# Substitutions in an antibody Fv against a macro domain-containing protein

The starting design was an antibody Fv modelled against a macro domain-containing protein. All structures and outcomes below came from computational prediction, and none was tested experimentally.

Target sequence: MIELTRGNLLHANTEAIVNAVNCVGVMGRGIALQFKKAWPDNFKAYALACKNKELTPGVMFIYEIQKETHPRFIVNFPTKRHWRNASCIEDIEAGLITLVDEIKQRNIKSIAIPPLGAGLGGLEWSVVYEKIKSAMEPLADVHVLIYAPIDEVELNKK

Starting design: VH: EVKLEESGGGLVQPGGSMKLSCVASGFTFSDYEMNWVRQSPEKGLEWVAEILIPKLQPGTHYAESVKGRFTISRDDSKSSVYLQMNNLRPEDTGIYYCTRVHDENMDYWGQGTLVTVSA VL: DIVLTQSPASLAVSLGQRATISCRASESSSSSLGRYVNWFQQKPGQPPKLLIYSTSYLASGVPARFSGSGSGTDFSLNIHPMEEDDIAMYFCQQVNFRSWTFGGGTKLEIK

The predicted pose of the binder on its target:
Amino acid sequence: MIELTRGNLLHANTEAIVNAVNCVGVMGRGIALQFKKAWPDNFKAYALACKNKELTPGVMFIYEIQKETHPRFIVNFPTKRHWRNASCIEDIEAGLITLVDEIKQRNIKSIAIPPLGAGLGGLEWSVVYEKIKSAMEPLADVHVLIYAPIDEVELNKK
Amino acid sequence: EVKLEESGGGLVQPGGSMKLSCVASGFTFSDYEMNWVRQSPEKGLEWVAEILIPKLQPGTHYAESVKGRFTISRDDSKSSVYLQMNNLRPEDTGIYYCTRVHDENMDYWGQGTLVTVSA
Amino acid sequence: DIVLTQSPASLAVSLGQRATISCRASESSSSSLGRYVNWFQQKPGQPPKLLIYSTSYLASGVPARFSGSGSGTDFSLNIHPMEEDDIAMYFCQQVNFRSWTFGGGTKLEIK
Repeated sequence: MIELTRGNLLHANTEAIVNAVNCVGVMGRGIALQFKKAWPDNFKAYALACKNKELTPGVMFIYEIQKETHPRFIVNFPTKRHWRNASCIEDIEAGLITLVDEIKQRNIKSIAIPPLGAGLGGLEWSVVYEKIKSAMEPLADVHVLIYAPIDEVELNKK
Repeated sequence: EVKLEESGGGLVQPGGSMKLSCVASGFTFSDYEMNWVRQSPEKGLEWVAEILIPKLQPGTHYAESVKGRFTISRDDSKSSVYLQMNNLRPEDTGIYYCTRVHDENMDYWGQGTLVTVSA
Repeated sequence: DIVLTQSPASLAVSLGQRATISCRASESSSSSLGRYVNWFQQKPGQPPKLLIYSTSYLASGVPARFSGSGSGTDFSLNIHPMEEDDIAMYFCQQVNFRSWTFGGGTKLEIK
């Protein structure tokens, strides 16, 4: 079941939440900075993986939170190769294939997905939305929350 | 303690060339992007050039006003970043700062070196 | 290219009062989400010093009397209460896919 929603993804009550990241180990702005502040151990692990060259487009870095809380997983999804780069739709498509595989292998039943590459990455939201929806549609047993782009003012009002 | 020390500034005639250097200490230089930013009374702060860590492409970026005339480079073995400036113009006059980028931010700046382009 | 317009160009504030400096970006990206500014303080004879990053986060060692806010194209720096140590030039900054861009600066003085 796929639901388009608005609000602060960090407050989603889902088993997994997706963080849009680069491949060089920096979470310096936008939603990535909020993830760094909220889950500093996820950032440390992500940064080490980048230093070891383990993170490229199409590869997920999934951090399991050691507490029995929601979220249980943070899915660090590369949407940019470097924080200075724009996103490229082919990298989003490759990442969505891997995301689907990880959802199945980990038996994830609910996931919150940001507007992958449509924020700071500069991709057209309508295109990104259709790619996410198409990738998630076959997952009949998974509750998928797709977060639409909203400006910072709307996030702060919630 | 993080330190950035620029050198190589001075007086040069229009059309001339000059090379600036910046020596870094107190951090692992090869892990950081580096920038040159200049300042003049007329234009305030103006970004000039950026060099990324060696594995990234494109590895350099330039302000339009200097593209084709200026070249940024780095020598990680000497913890140094350089700015080669060719075909200098009076509007290139200013204090040139070397800056480090950490977590997407210019978090440390050197004291600057003065470049004066005057006939 | 983005132009950052600061206002006012010069500001005089009484000790203990509030100083407010504005920064406006000339355009928003195709997505307005994630547009952020940094703020720098520059005292006479010194290089700029990072004051605020990502619109509202204080850099290390920056006093709590400094705060930043804004979104979209409109951002502000607030200083309350104003102290003599705050006499300086203040610059906003953004980065995009092409360049780093600075505002024109605001001179802050004691009234």

Residues are numbered sequentially along each chain, with antibody residues marked VH or VL. The Fv sat across two stretches of the target. On one side, VH Glu33 hydrogen-bonded to target His82, VH Glu50 paired with target Arg84, and VL Val95 and Trp100 lay against target Trp83. On the other, VH Glu104 and Asp103 formed salt bridges with target Arg29 and Lys36, respectively, while VL Tyr36, Tyr53 and Tyr57 together covered target Gly30, Leu33 and Lys37.

Trial 1. VL Trp100Glu gave a large predicted loss. The tryptophan, in CDR-L3, had rested against target Trp83, and the variant could not be placed reliably on the target. A smaller, charged side chain was probably a poor partner for that aromatic surface.

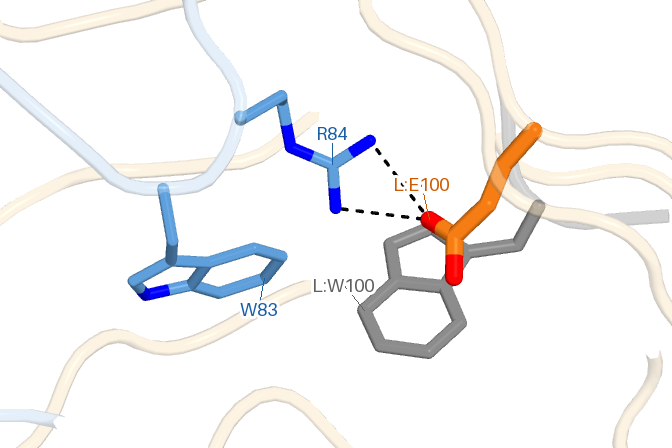
VL Trp100Glu near target Trp83 and Arg84, with the old side chain gray, the new one orange and target residues blue. Each close-up shows one of several predicted models, with close polar atoms joined by dashes; a bond that most other predictions lack is treated as absent in the text.

Trial 2. VL Ser30Lys was predicted to improve binding and was carried forward. The CDR-L1 serine had only grazed target Gly122, and the lysine made no consistent contact. Elsewhere, the VH Glu104 backbone gained a hydrogen bond to target Arg29. Any benefit appeared indirect, since the lysine's own contacts did not explain it.

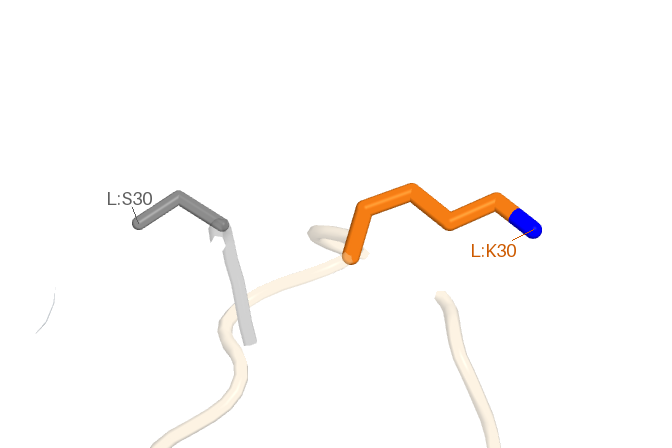
VL Ser30Lys, with the old binder laid onto the new pose and no target residue close enough to be drawn.

Trial 3. VL Tyr36Met came out far behind the best design so far in the prediction. This CDR-L1 tyrosine had lain against target Arg29, Gly30 and Leu120; with methionine, no dependable binding position emerged. A flexible chain may have been unable to replace the flat ring, despite being hydrophobic.

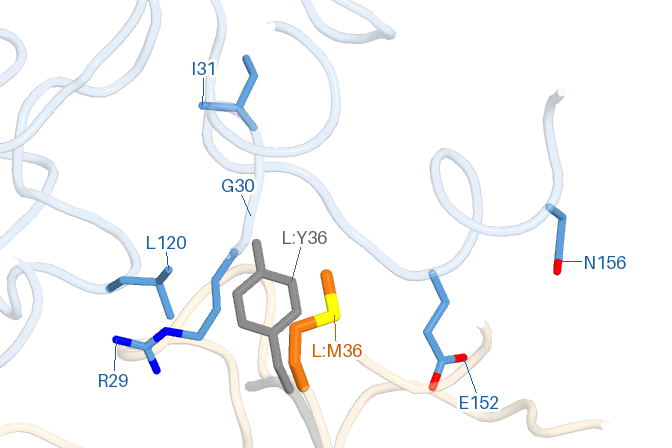
VL Tyr36Met near target Arg29, Gly30 and Leu120.

Trial 4. VL Ser32Asp + VL Phe97Trp was expected to be a much weaker binder. Ser32, in CDR-L1, had lacked a lasting contact, whereas Phe97, in CDR-L3, had touched target Asn85, Ala86 and Gly121. The variant's placement was uncertain. Either the added charge or the larger ring could have been responsible.

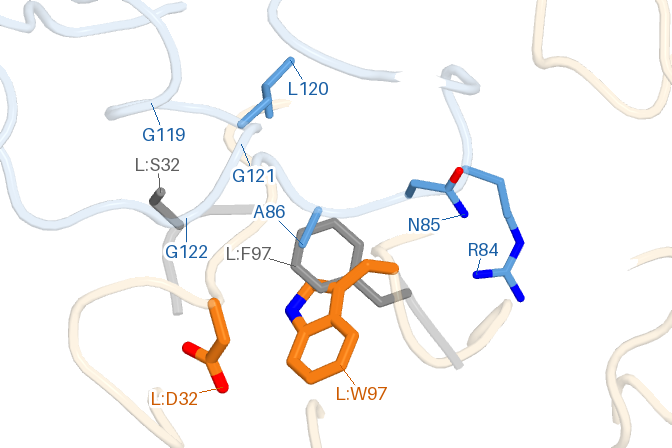
VL Ser32Asp + VL Phe97Trp near target Asn85, Ala86, Leu120 and Gly121.

Trial 5. VH Leu52Tyr + VL Phe97Arg produced a predicted gain and became the best design so far. In CDR-H2, VH Tyr52 settled against target His82, which the leucine had only brushed. VL Arg97 kept the contacts with target Asn85 and Ala86, gave up Gly121, and hydrogen-bonded to the target Leu120 backbone, while its own backbone bonded to target Arg84.

Elsewhere, VH Asp31 gained a salt bridge with target Lys51, and VH Val101 left target Trp83. VL Leu33 shifted from target Leu120 to Arg84 as VL Ser32 met Leu120. Both substitutions plausibly helped, but neither could be credited alone.

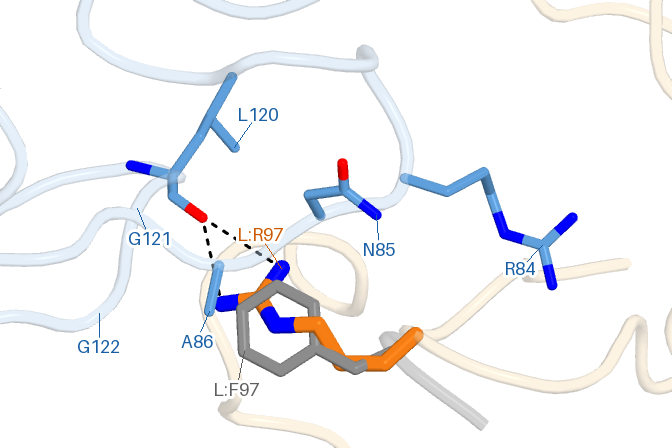
VL Phe97Arg near target Arg84, Asn85, Ala86 and Leu120.

Trial 6. VL Tyr36Arg was predicted to impair binding severely. The tyrosine's fit against target Arg29, Gly30 and Leu120 gave way to a poorly defined complex. As with methionine, the missing ring was a likely cause, perhaps compounded by positive charge beside target Arg29.

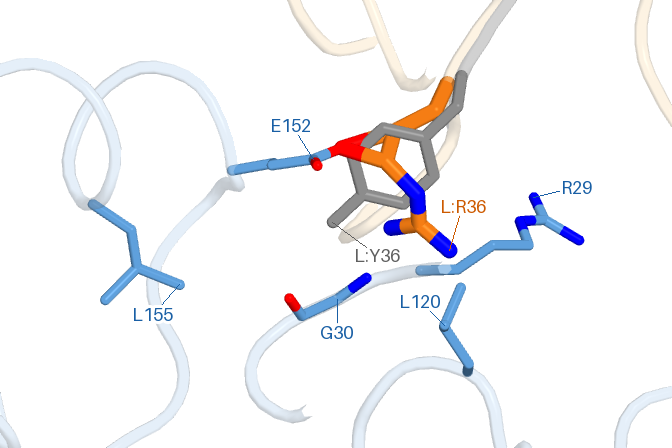
VL Tyr36Arg near target Arg29, Gly30 and Leu120.

Trial 7. The prediction put VH Tyr52His behind the best design so far. Histidine still touched target His82, while VL Leu33 replaced VL Ser32 against target Leu120. These contacts did not clearly explain the loss, although the smaller, more polar ring may have covered target His82 less well.

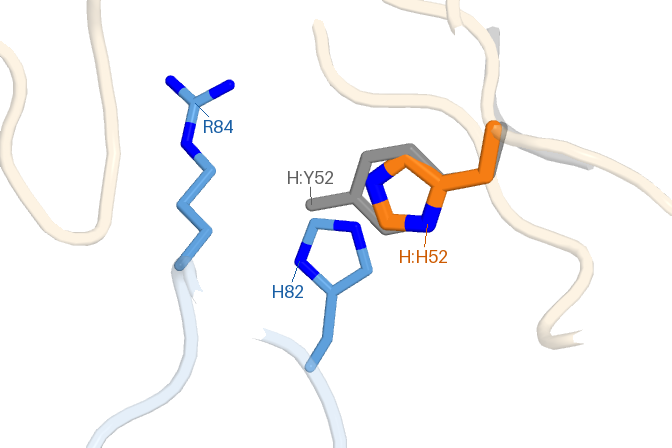
VH Tyr52His near target His82 and Arg84.

Trial 8. A large predicted loss followed VL Tyr53Asn. This framework tyrosine had leaned on target Leu33 and hydrogen-bonded to target Lys37, and the variant found no convincing position. Asparagine can form hydrogen bonds, but it probably lacked the reach and nonpolar surface to serve both partners.

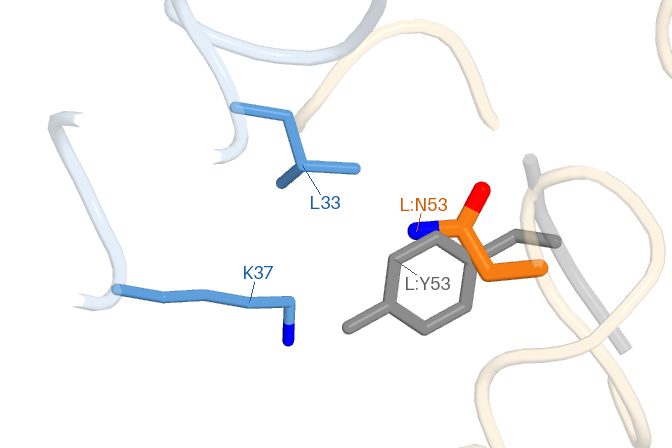
VL Tyr53Asn near target Leu33 and Lys37.

Trial 9. VH Glu33Asp was predicted to be very harmful. The CDR-H1 glutamate had hydrogen-bonded to target His82 and Trp83; with aspartate, the Fv could not be positioned with confidence. Because the charge was unchanged, the result suggested that the longer side chain was needed to reach these residues.

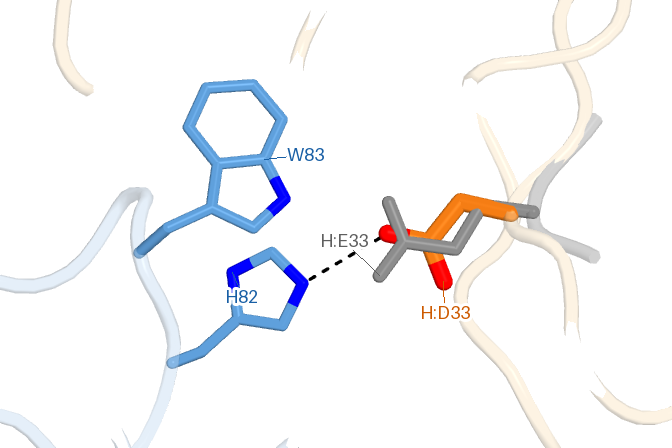
VH Glu33Asp near target His82 and Trp83.

Trial 10. VL Leu33Gln came out far behind in the prediction. The CDR-L1 leucine had pressed against target Arg84, and the variant had no reliable binding arrangement. The site seemed to favor a nonpolar side chain, perhaps one able to lie along the arginine's carbon chain.

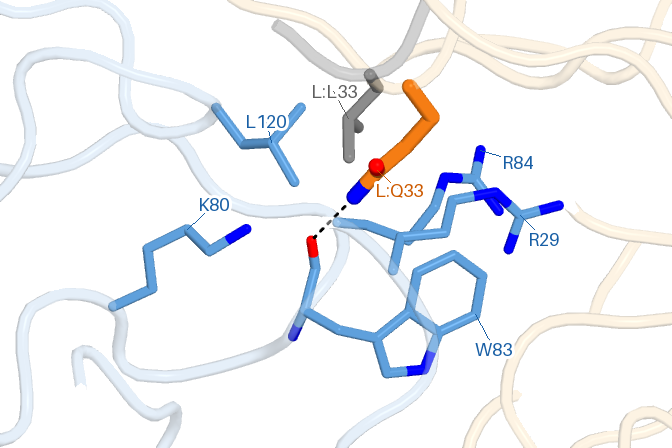
VL Leu33Gln near target Trp83, Arg84 and Leu120.

Trial 11. VL Ser32Ala was predicted to be harmless but offered no advantage, so serine was kept. Alanine still touched target Leu120 but lost the serine's hydrogen bond to that residue's backbone. The bond apparently contributed little.

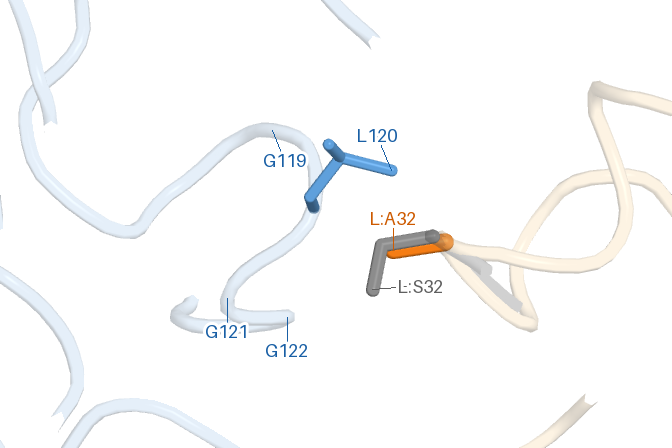
VL Ser32Ala near target Gly119, Leu120, Gly121 and Gly122.

Trial 12. VL Arg97Tyr was expected to be a weaker binder than the best design so far. Tyrosine kept the backbone bond to target Arg84 and the contacts with target Asn85 and Ala86, but lost the hydrogen bond to the target Leu120 backbone. The salt bridge from VH Asp31 to target Lys51 and the contact of VL Leu33 with target Arg84 also disappeared, although VH gained packing around target Trp83 and Arg84. Arginine's long, flexible hydrogen-bond donor probably suited the site better than a ring.

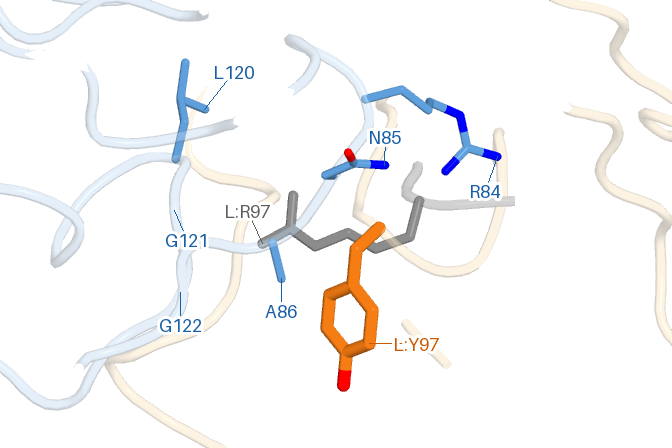
VL Arg97Tyr near target Arg84, Asn85, Ala86 and Leu120.

Trial 13. VH Tyr52Lys led to a large predicted loss. The tyrosine's contact with target His82 was removed, and the variant's placement became doubtful. Lysine offered no ring and brought positive charge near target Arg84, which might explain why it fared worse than histidine.

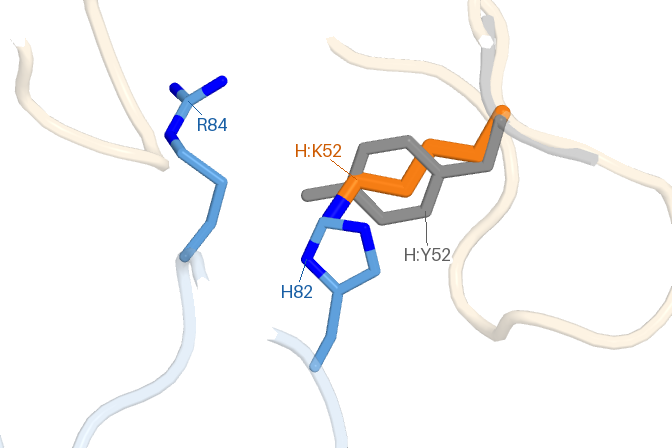
VH Tyr52Lys laid onto the earlier design's pose, near target His82 and Arg84.

Trial 14. VL Tyr36His was predicted to impair binding sharply, leaving no trustworthy model of the complex. Together with methionine and arginine, this suggested that the surface formed by target Arg29, Gly30 and Leu120 favored tyrosine's size and shape. A smaller aromatic ring was not enough.

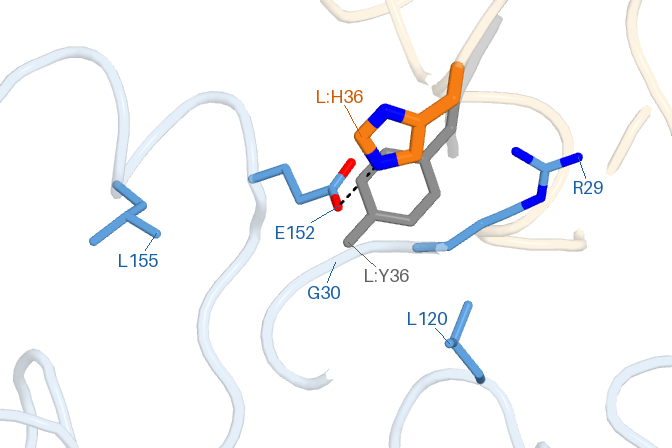
VL Tyr36His near target Arg29, Gly30 and Leu120.

Trial 15. VH Tyr52Arg + VL Ser54Trp fell far behind in the prediction. VH Tyr52 had rested on target His82, and VL Ser54, in CDR-L2, had skimmed target Gly28, Arg29 and Leu33. No clear binding position remained. Arginine may have repeated the difficulty seen with lysine, or tryptophan may have crowded the interface; the effects were not separated.

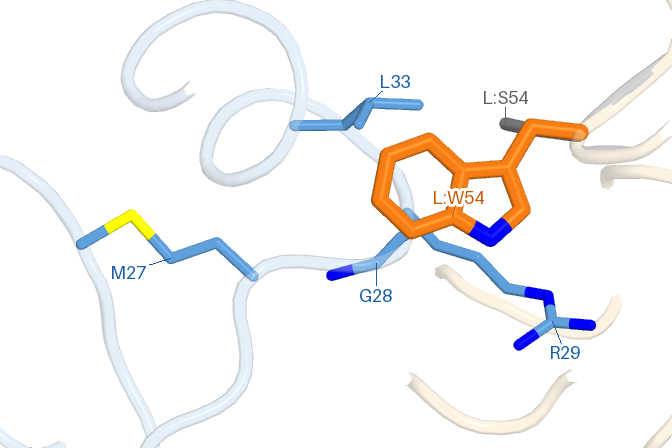
VL Ser54Trp laid onto the earlier design's pose, near target Gly28, Arg29 and Leu33.

Trial 16. VH Gln57Tyr came out ahead in the prediction and was carried forward. Like the CDR-H2 glutamine, tyrosine touched target His82 and hydrogen-bonded to target Asn85, but it also reached target Val24 and Arg81. VH Leu56 gained contact with target Val24, VL Ser31 with target Gly122 and VL Leu33 with target Trp83, while VL Ser32 lost its packing against target Leu120. The ring probably helped by covering more surface without sacrificing the hydrogen bond.

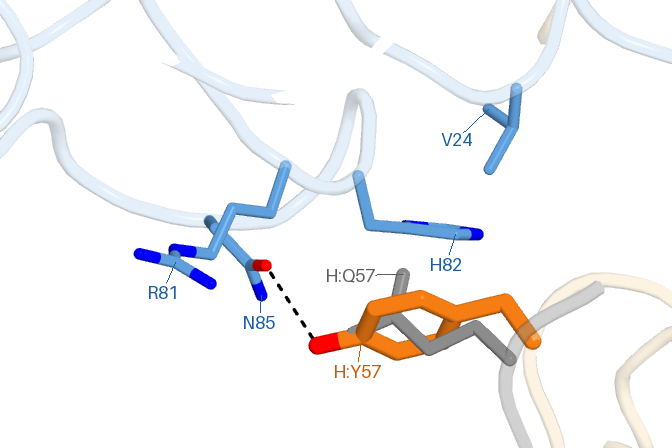
VH Gln57Tyr near target Val24, Arg81, His82 and Asn85.

Trial 17. VH Tyr57Val gave a predicted loss relative to the best design so far. Valine retained target Val24 and His82 but lost the contact with target Arg81 and the hydrogen bond to target Asn85. This supported a role for both tyrosine's reach and its polar tip.

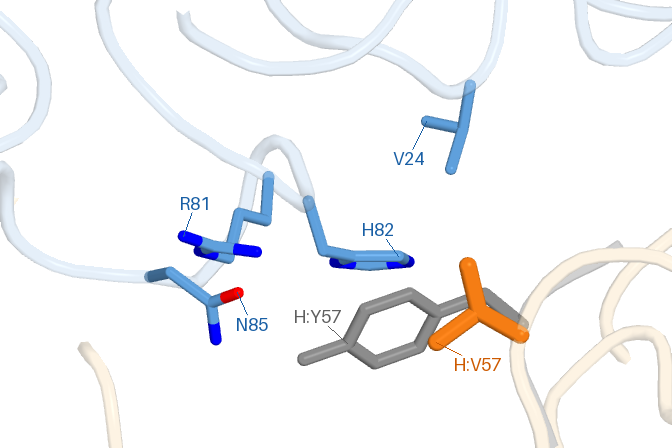
VH Tyr57Val near target Val24, Arg81, His82 and Asn85.

The best design overall came from trial 16 and carried VH Leu52Tyr + VH Gln57Tyr + VL Ser30Lys + VL Phe97Arg. It was predicted to bind far better than the starting design, although confidence in its modelled interface was only moderate.

Final design: VH: EVKLEESGGGLVQPGGSMKLSCVASGFTFSDYEMNWVRQSPEKGLEWVAEIYIPKLYPGTHYAESVKGRFTISRDDSKSSVYLQMNNLRPEDTGIYYCTRVHDENMDYWGQGTLVTVSA VL: DIVLTQSPASLAVSLGQRATISCRASESSKSSLGRYVNWFQQKPGQPPKLLIYSTSYLASGVPARFSGSGSGTDFSLNIHPMEEDDIAMYFCQQVNRRSWTFGGGTKLEIK

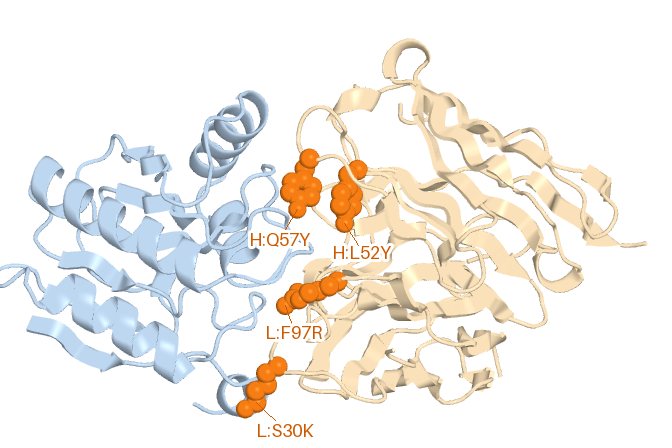
The whole final complex, with the target pale blue, the binder pale orange and side chains that differ from the start as orange spheres.

Overall, the predictions favored large aromatic side chains around target Arg81 to Asn85: tyrosine at VH 52 and VH 57, and tryptophan at VL 100. This region also favored the full reach of VH Glu33, a nonpolar VL Leu33, and arginine at VL 97, which bonded to the target Leu120 backbone. On the other side, the preference was for tyrosine at VL 36, over target Arg29, Gly30 and Leu120, and at VL 53, against target Leu33 and Lys37. Lysine was favored at VL 30 for unclear reasons, and VL 32 accepted serine or alanine.

Salt bridges from VH Asp31, Glu50, Asp103 and Glu104 to the basic target surface completed the modelled interface, but these residues were never varied. The predictions argued against shrinking the contacting rings, replacing them with charged side chains at VH 52, VL 36 or VL 100, shortening VH Glu33, or making VL Leu33 polar.